# Fitting a helical minibinder to Group-specific protein

The target was Group-specific protein, of which the chain used here may be a single domain.

Target sequence: MSYGYGHPPKKCFEHHNETLSTGVLRRHSATLFLTVEAMNVDPDDTRRVTVEMFDWSSGSPVLLPLIDPSTQTLPPNRYVTFRSAALPPALFAYEVRIIRPKDRDVVTNVFGLSAIVFNPQEGNNVLQHDLAKLDFK

Starting binder sequence: HDPNRPLSRRDRRRIRRLARGFWRAFRRGDAAGMQHYDALMFRIAQEYQQSLRGLRQINRLFLEAQ

In silico complex, binder last:
């Protein structure tokens, strides 16, 4: 977002957050880890992003605390990775939620991985433009 | 750092052993065991962060141990 016309730039302060969601994904049997790659293209200011996972295998959401740290600061013109611990073997339906500022400088992509560092698994990858905005009432 | 640095012989043996542990835990549904072996393999992978060859070898050995 543009800031202070003629004002110093400022802020770690997030104006308004939105919650984005992958929706419920069927886990590919090869998917072992979940990552979110979060980038900030603002040249000057930081942003904060939180990533949460939910197990939907019962039909209702249960928090999966597999990502630590779940909140990270995005430095200017950098990316950070959120990487989960190994997904439980019984997990077959899950959701990723991303809580981030409403601005175009932050882009977040979700990948399910079938190996330690690589191998994004088709069907378990959700790019920024496919994430759904959750509008809680 | 060397972008083509392969896994050392020692690290290849370590990855194979840890990967076998991971897959045993996976077959037993032992989430804590999977987490343990994953963390150890990932620490080795961090030593090869600048080497695509080394990282590809880690993934191959991990999958071969399944």
């Amino acid at each position: 977002m543009s800031y202070g016309y003629g004002h110093p730039p400022k802020k770690c302060f997030e104006h308004h957050n939105e919650t984005l969601s992958t929706g419920v994904l069927r886990r590919h049997s090869a998917t072992l880890f979940l990552t979110v790659e979060a980038m900030n293209v603002d040249p000057d200011d930081t942003r904060r992003v939180t990533v949460e996972m939910f197990d939907w295998s019962s039909g209702s959401p249960v928090l999966l605390p597999l990502i630590d740290p779940s909140t990270q600061t995005l430095p200017p013109n950098r990316y950070v990775t959120f990487r989960s611990a190994a997904l439980p073997p019984a997990l077959f339906a899950y959701e990723v939620r991303i809580i981030r500022p409403k601005d175009r400088d932050v882009v977040t992509n979700v990948f399910g991985l079938s190996a330690i560092v690589f191998n994004p698994q088709e069907g378990n990858n959700v790019l920024q433009h496919d994430l759904a905005k959750l509008d809680f009432k | 750092h060397d972008p083509n640095r392969p896994l050392s012989r020692r690290d290849r043996r370590r990855i194979r052993r840890l990967a076998r542990g991971f897959w045993r835990a996976f077959r037993r549904g032992d989430a804590a065991g999977m987490q343990h072996y994953d963390a150890l393999m990932f620490r080795i992978a961090q030593e090869y962060q600048q080497s695509l060859r080394g990282l590809r070898q880690i993934n191959r050995l991990f999958l071969e141990a399944q």

The target site comprised strand residues Leu32, Phe33 and Arg83, together with two loop segments: Ser84 to Leu87 with Pro89, and Ser114 to Asn119.

The binder had 66 residues and three helices. Its starting form could not be placed reliably on the target, so its side chains had no assignable contacts. All structures and outcomes were computed, not measured, with each substitution's effect inferred from how a model rated the predicted interface. Every step substituted binder residues in the working design, the best sequence up to that point.

## 1. Positions 4, 26, 42 and 63

Loop asparagine 4 was changed to phenylalanine, along with one residue in each helix: phenylalanine 26 to serine, phenylalanine 42 to leucine and leucine 63 to phenylalanine. Predicted binding was weaker. The variant also lacked a dependable placement, so contacts could not explain the loss.

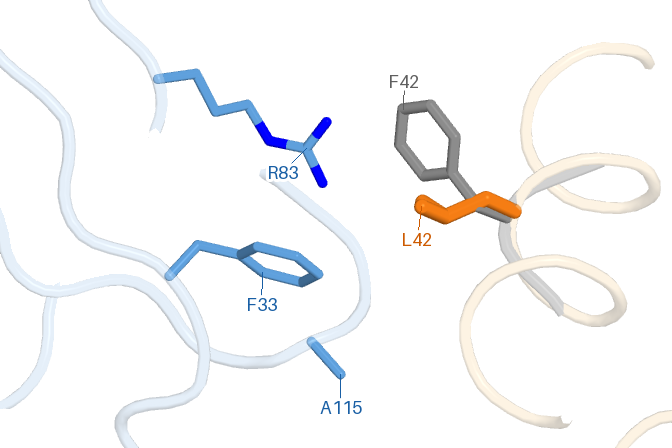
Phenylalanine 42 to leucine near target Phe33, Arg83 and Ala115, with the old binder overlaid on the new pose (old side chain gray, new orange, target blue). These views use one predicted model apiece and draw its polar contacts as dashes; the text goes by what most predictions agree on, which may be fewer bonds.

## 2. Positions 38 and 41

In helix 2, aspartate 38 to asparagine removed a negative charge, and methionine 41 to isoleucine introduced a branched side chain. The pair weakened predicted binding. With the binder's position unresolved, neither change could be tied to a target partner.

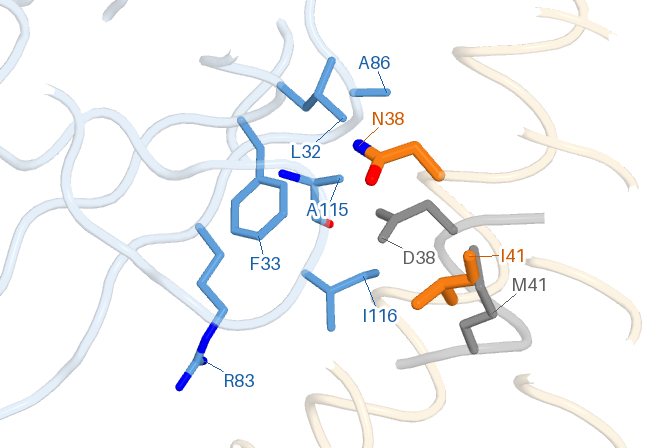
Aspartate 38 to asparagine and methionine 41 to isoleucine, near target Phe33, Arg83 and Ile116.

## 3. Positions 22 and 45

This step changed phenylalanine 22 to proline in helix 1 and alanine 45 to glycine in helix 2. Binding was predicted to be weaker. No trustworthy contacts emerged, but proline and glycine both tend to destabilize helices, so the fold may have suffered.

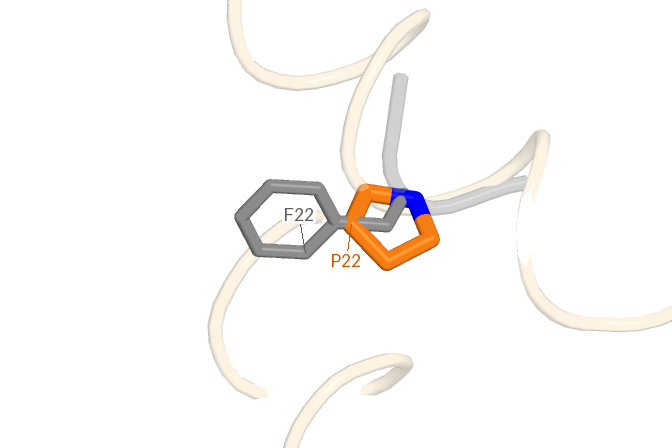
Phenylalanine 22 to proline in overlay, with no target residue close enough to draw.

## 4. Positions 59 and 63

Helix 3 received two substitutions, asparagine 59 to valine and leucine 63 to isoleucine. Weaker predicted binding followed, without a defined interface. Both new side chains branch close to the backbone, which may have suited the helix poorly.

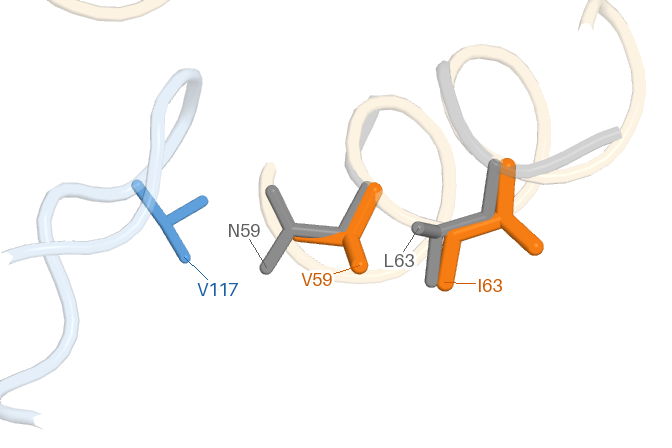
Asparagine 59 to valine and leucine 63 to isoleucine in overlay, near target Val117.

## 5. Positions 26, 45, 55 and 62

Phenylalanine 26 to tyrosine, alanine 45 to serine and phenylalanine 62 to tyrosine added a hydroxyl to each helix, while leucine 55 to phenylalanine added a ring to helix 3. Predicted binding weakened, and the complex was too uncertain to show why.

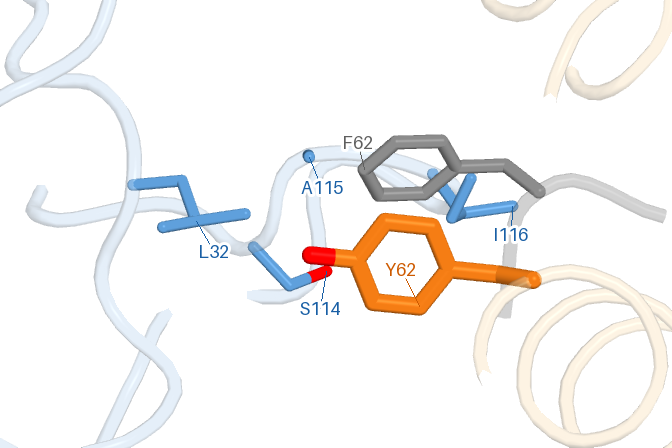
Phenylalanine 62 to tyrosine, near target Leu32, Ala115 and Ile116.

## 6. Positions 22, 42, 55 and 59

Phenylalanine 22 to isoleucine and phenylalanine 42 to alanine removed rings from helices 1 and 2. They accompanied leucine 55 to phenylalanine and asparagine 59 to valine in helix 3. The result was weaker predicted binding, with no reliable contacts to account for it.

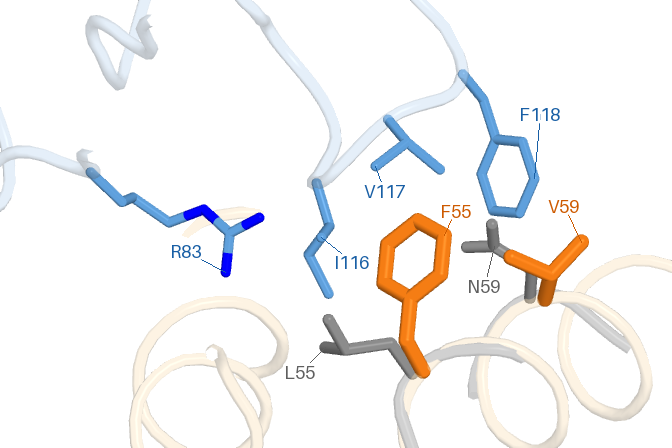
Asparagine 59 to valine and leucine 55 to phenylalanine in overlay, near target Ile116, Val117 and Phe118.

## 7. Positions 22, 29, 35 and 52

The substitutions were phenylalanine 22 to histidine in helix 1, glycine 29 to serine in the following loop, glutamine 35 to phenylalanine in helix 2 and leucine 52 to phenylalanine in helix 3. Predicted binding was weaker. The binder found no clear seat, leaving the cause unknown.

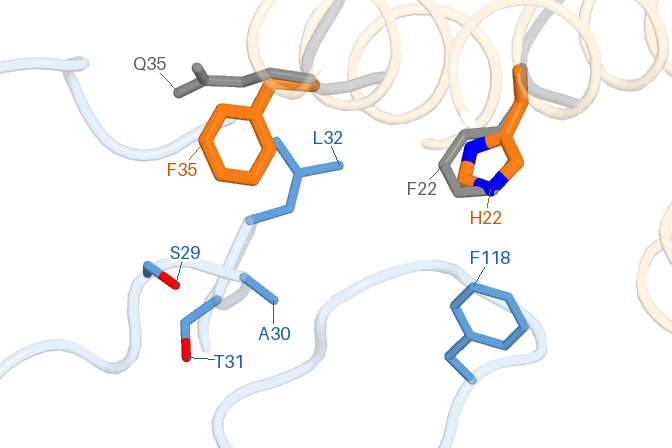
Glutamine 35 to phenylalanine and phenylalanine 22 to histidine in overlay, near target Thr31, Leu32 and Phe118.

## 8. Positions 26 and 55

Phenylalanine 26 to lysine in helix 1 was paired with leucine 55 to phenylalanine in helix 3. Together they weakened predicted binding. Trading a nonpolar ring for a charge may have cost packing, although no credible interface was available to support that inference.

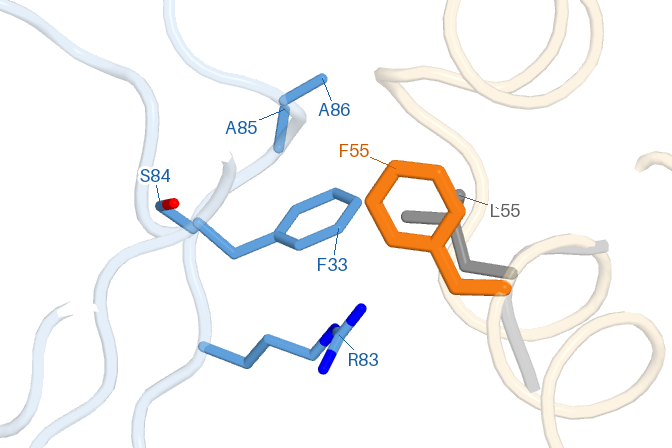
Leucine 55 to phenylalanine in overlay, near target Phe33, Arg83 and Ala85.

## 9. Positions 29, 42, 52 and 62

Leucine 52 to alanine and phenylalanine 62 to alanine trimmed helix 3, alongside glycine 29 to asparagine in a loop and phenylalanine 42 to methionine in helix 2. The model predicted weaker binding. Lost nonpolar surface was a possible cause, but the docking remained uncertain.

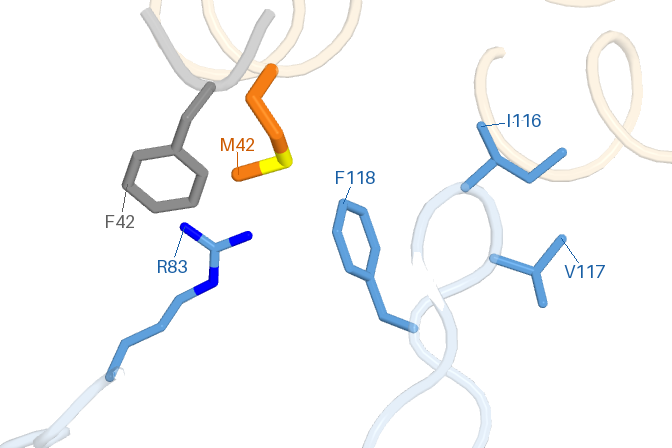
Phenylalanine 42 to methionine, near target Arg83, Ile116 and Val117.

## 10. Positions 34 and 52

Methionine 34 to tyrosine and leucine 52 to tryptophan placed large aromatic groups on helices 2 and 3. Predicted binding was essentially unchanged. The extra bulk did not settle the binder onto the target, and neither substitution was kept.

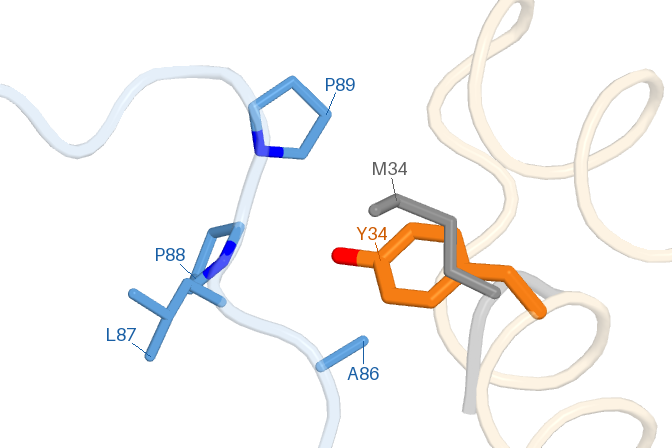
Methionine 34 to tyrosine, near target Ala86, Leu87, Pro88 and Pro89.

## 11. Positions 34, 41, 52 and 62

This step combined methionine 34 to phenylalanine and methionine 41 to glutamine in helix 2 with leucine 52 to tyrosine and phenylalanine 62 to tryptophan in helix 3. Predicted binding became weaker, for reasons the ill-defined complex did not reveal. The starting sequence remained the working design.

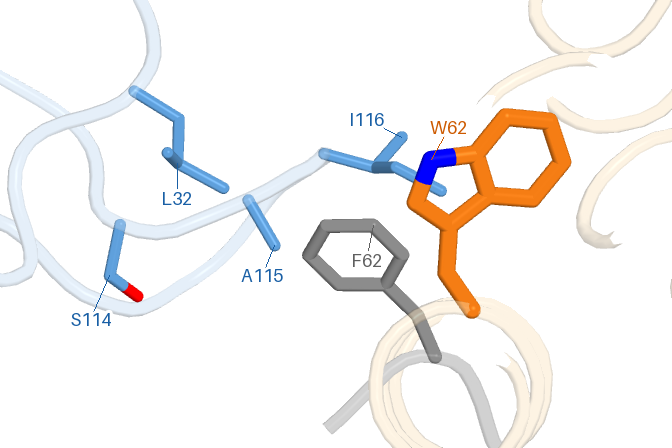
Phenylalanine 62 to tryptophan, near target Leu32, Ala115 and Ile116.

## 12. Positions 58 and 59

Two neighbors in helix 3, neither with an assignable partner, were changed: isoleucine 58 to valine and asparagine 59 to aspartate. Predicted binding was far stronger, and this variant became the working design.

The binder now took a definite position. Its Val58 rested against target Ile116, while its Asp59 packed against target Ala115 and Val117 and hydrogen-bonded to the backbone of Ile116, Val117 and Phe118. A carboxylate accepts hydrogen bonds through both oxygens and suits a run of backbone NH groups better than a neutral amide does. Aspartate therefore plausibly anchored the helix to this loop, though its effect was not separated from that of the smaller valine.

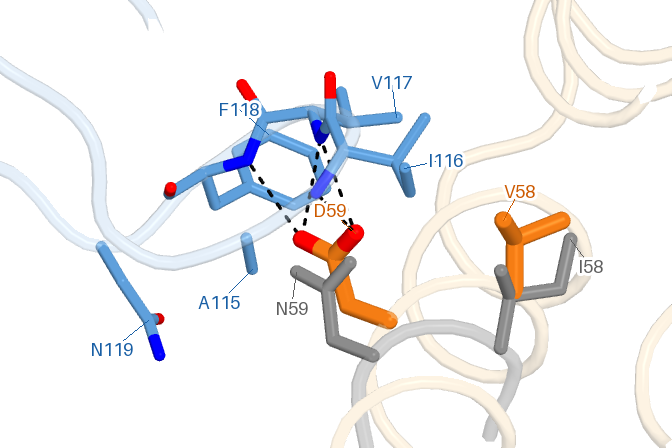
Asparagine 59 to aspartate and isoleucine 58 to valine, beside target Ala115 through Asn119.

## 13. Positions 45 and 52

Alanine 45 was changed to methionine and leucine 52 to tyrosine. The alanine, in helix 2, had grazed target Ile116 and Val117, and the leucine, in helix 3, had lain against target Phe118. Predicted binding was much weaker, and the variant was set aside.

Binder Met45 met target Ile116, and binder Tyr52 and Arg56 met target Phe118. However, binder Gln35 and Phe42 lost their respective contacts with target Ala85 and Arg83. Extra bulk against one target loop may have levered helix 2 away from the rest of the site.

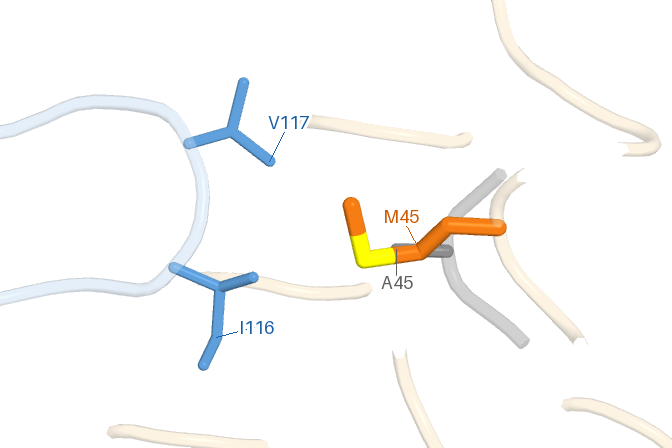
Alanine 45 to methionine, near target Ile116 and Val117.

## 14. Positions 42 and 58

Phenylalanine 42 to tyrosine altered a ring lying against target Arg83, and valine 58 to methionine lengthened a side chain touching target Ile116. Predicted binding stayed about the same, so the working design was retained. Both new residues kept the old partners, suggesting room for a hydroxyl at one position and a longer, flexible chain at the other.

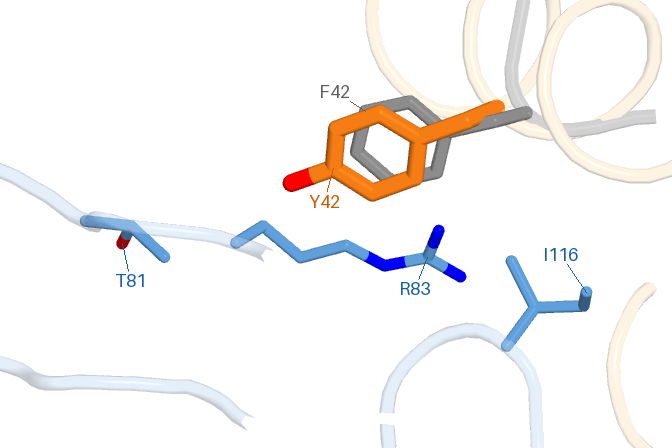
Phenylalanine 42 to tyrosine, near target Thr81, Arg83 and Ile116.

## 15. Positions 30, 45, 52 and 55

The substitutions were aspartate 30 to asparagine, alanine 45 to serine, leucine 52 to glycine and leucine 55 to isoleucine. The loop aspartate had no lasting target partner, and the alanine had brushed target Ile116 and Val117. Both leucines had packed against target Phe118, with Leu55 also reaching target Val117. Far weaker predicted binding ruled the set out.

Binder Asn30 and Gly52 made no persistent target contact, Ser45 only skimmed target Val117, and Ile55 retained Val117 alone. Withdrawing both leucines from target Phe118 may have exposed its ring, and glycine may also have loosened helix 3.

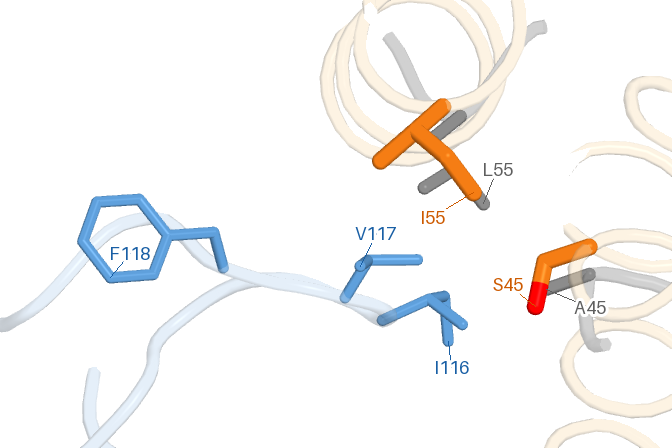
Leucine 55 to isoleucine and alanine 45 to serine, near target Ile116, Val117 and Phe118.

## 16. Positions 56 and 62

In helix 3, arginine 56 was changed to valine and phenylalanine 62 to tryptophan. The arginine had lightly touched target Phe118, whereas the phenylalanine had nestled among target Leu32, Ala115 and Ile116. Predicted binding weakened sharply, and the pair was dropped.

The binder no longer had a dependable placement. The larger indole may not have fitted between strand and loop, although valine's poor suitability for helices could also have contributed.

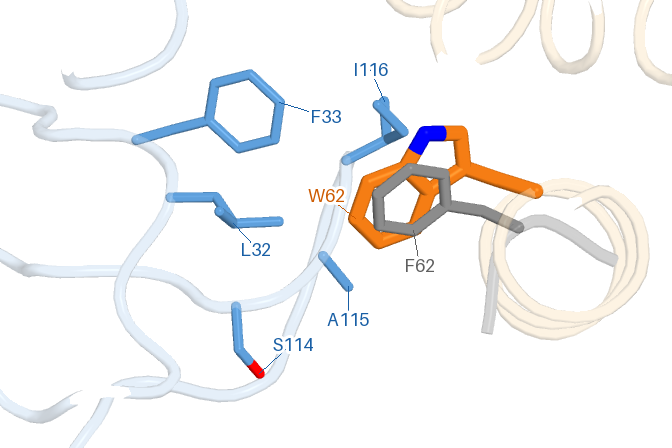
Phenylalanine 62 to tryptophan, near target Leu32, Phe33, Ala115 and Ile116.

## 17. Positions 23, 29, 35 and 62

This step changed tryptophan 23 to phenylalanine, glycine 29 to methionine, glutamine 35 to valine and phenylalanine 62 to glutamate. On the target, the tryptophan had contacted Leu32, the glycine had just reached Pro89, and the glutamine had rested on Ala85. Binder Phe62 had bridged target Leu32, Ala115 and Ile116. Binding was predicted to be far weaker, and nothing was carried forward.

No well-defined complex survived. Putting a carboxylate among nonpolar side chains was a likely penalty, but the accompanying substitutions prevented a firm attribution.

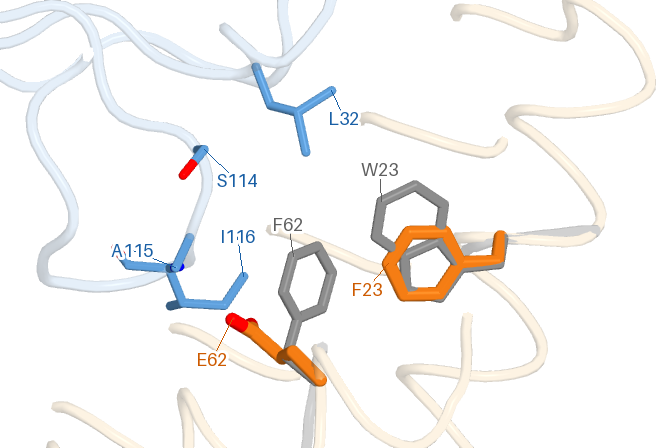
Phenylalanine 62 to glutamate and tryptophan 23 to phenylalanine, overlaid on the earlier pose near target Leu32, Ala115 and Ile116.

## 18. Positions 35, 42, 50 and 52

Glutamine 35 to isoleucine, phenylalanine 42 to tyrosine and leucine 52 to methionine replaced residues packed against target Ala85, Arg83 and Phe118, respectively. Glutamine 50 to histidine altered a loop residue with no regular target contact. Predicted binding was stronger, and all four entered the working design.

Binder Ile35 and Tyr42 kept their predecessors' partners, His50 stayed free of the target, and Met52 only grazed target Phe118. Elsewhere, binder Phe62 gained contact with target Phe33. Isoleucine may have matched the methyl group of target Ala85 better than polar glutamine had, or the binder may have settled closer to the strand. No single substitution could be credited.

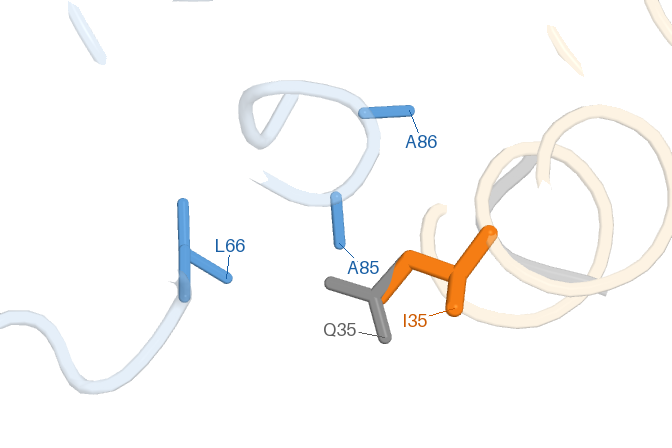
Glutamine 35 to isoleucine, near target Leu66, Ala85 and Ala86.

## 19. Positions 31, 42, 52 and 59

Alanine 31 was changed to tyrosine, tyrosine 42 to phenylalanine, methionine 52 to proline and aspartate 59 to asparagine. The alanine and methionine had brushed target Pro89 and Phe118, respectively, and the old tyrosine had lain against target Arg83. The aspartate had hydrogen-bonded to the target backbone from Ile116 to Phe118. Predicted binding was much weaker, and the working design stood.

The variant could not be positioned with confidence. Loss of the carboxylate anchor would agree with step 12, although proline in helix 3 or bulk at position 31 could also have interfered.

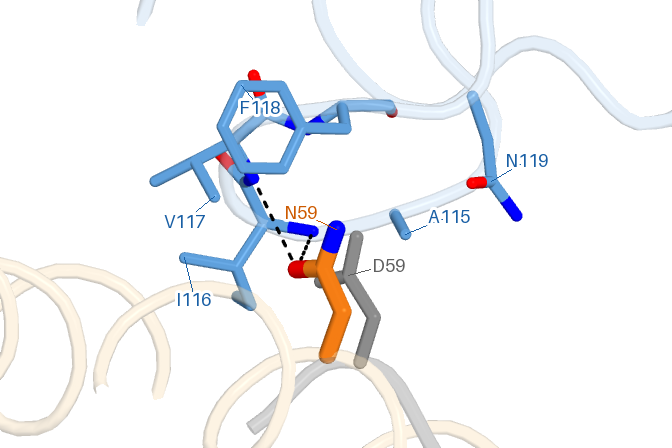
Aspartate 59 to asparagine, beside target Ala115 through Asn119.

## What the predictions favored

The best design came from step 18, with far stronger predicted binding than the start. It carried Val58 and Asp59 from step 12, plus Ile35, Tyr42, His50 and Met52.

Final binder sequence: HDPNRPLSRRDRRRIRRLARGFWRAFRRGDAAGMIHYDALMYRIAQEYQHSMRGLRQVDRLFLEAQ

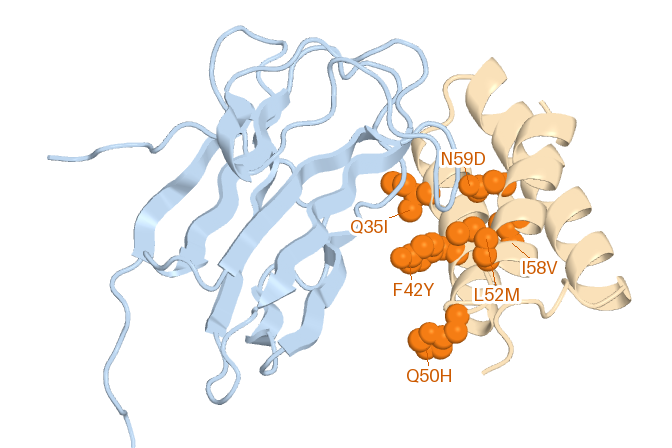
The final complex, with the target pale blue, the binder pale orange and side chains differing from the start as orange spheres.

The predictions favored a polar anchor surrounded by nonpolar packing. In helix 3, this meant aspartate at position 59 facing the backbone of target Ile116 to Phe118, leucine at 55 against target Val117 and Phe118, and valine or methionine at 58 against target Ile116. Phenylalanine at 62 linked that loop to target Leu32 and Phe33.

In helix 1, aromatic Phe22, Trp23 and Phe26 gathered around target Leu32. Helix 2 supplied nonpolar Met34 against target Ala86 and Pro89, Ile35 against target Ala85, and Met41 against target Ile116. It met target Arg83 with a salt bridge from Asp38 and a phenylalanine or tyrosine ring at position 42.

The predictions disfavored variants that removed the carboxylate at 59, replaced Phe62 or Leu55, enlarged Ala45, or put glycine or proline into a helix. Each of these changes came with others, so they were probable hazards to avoid, not isolated causes.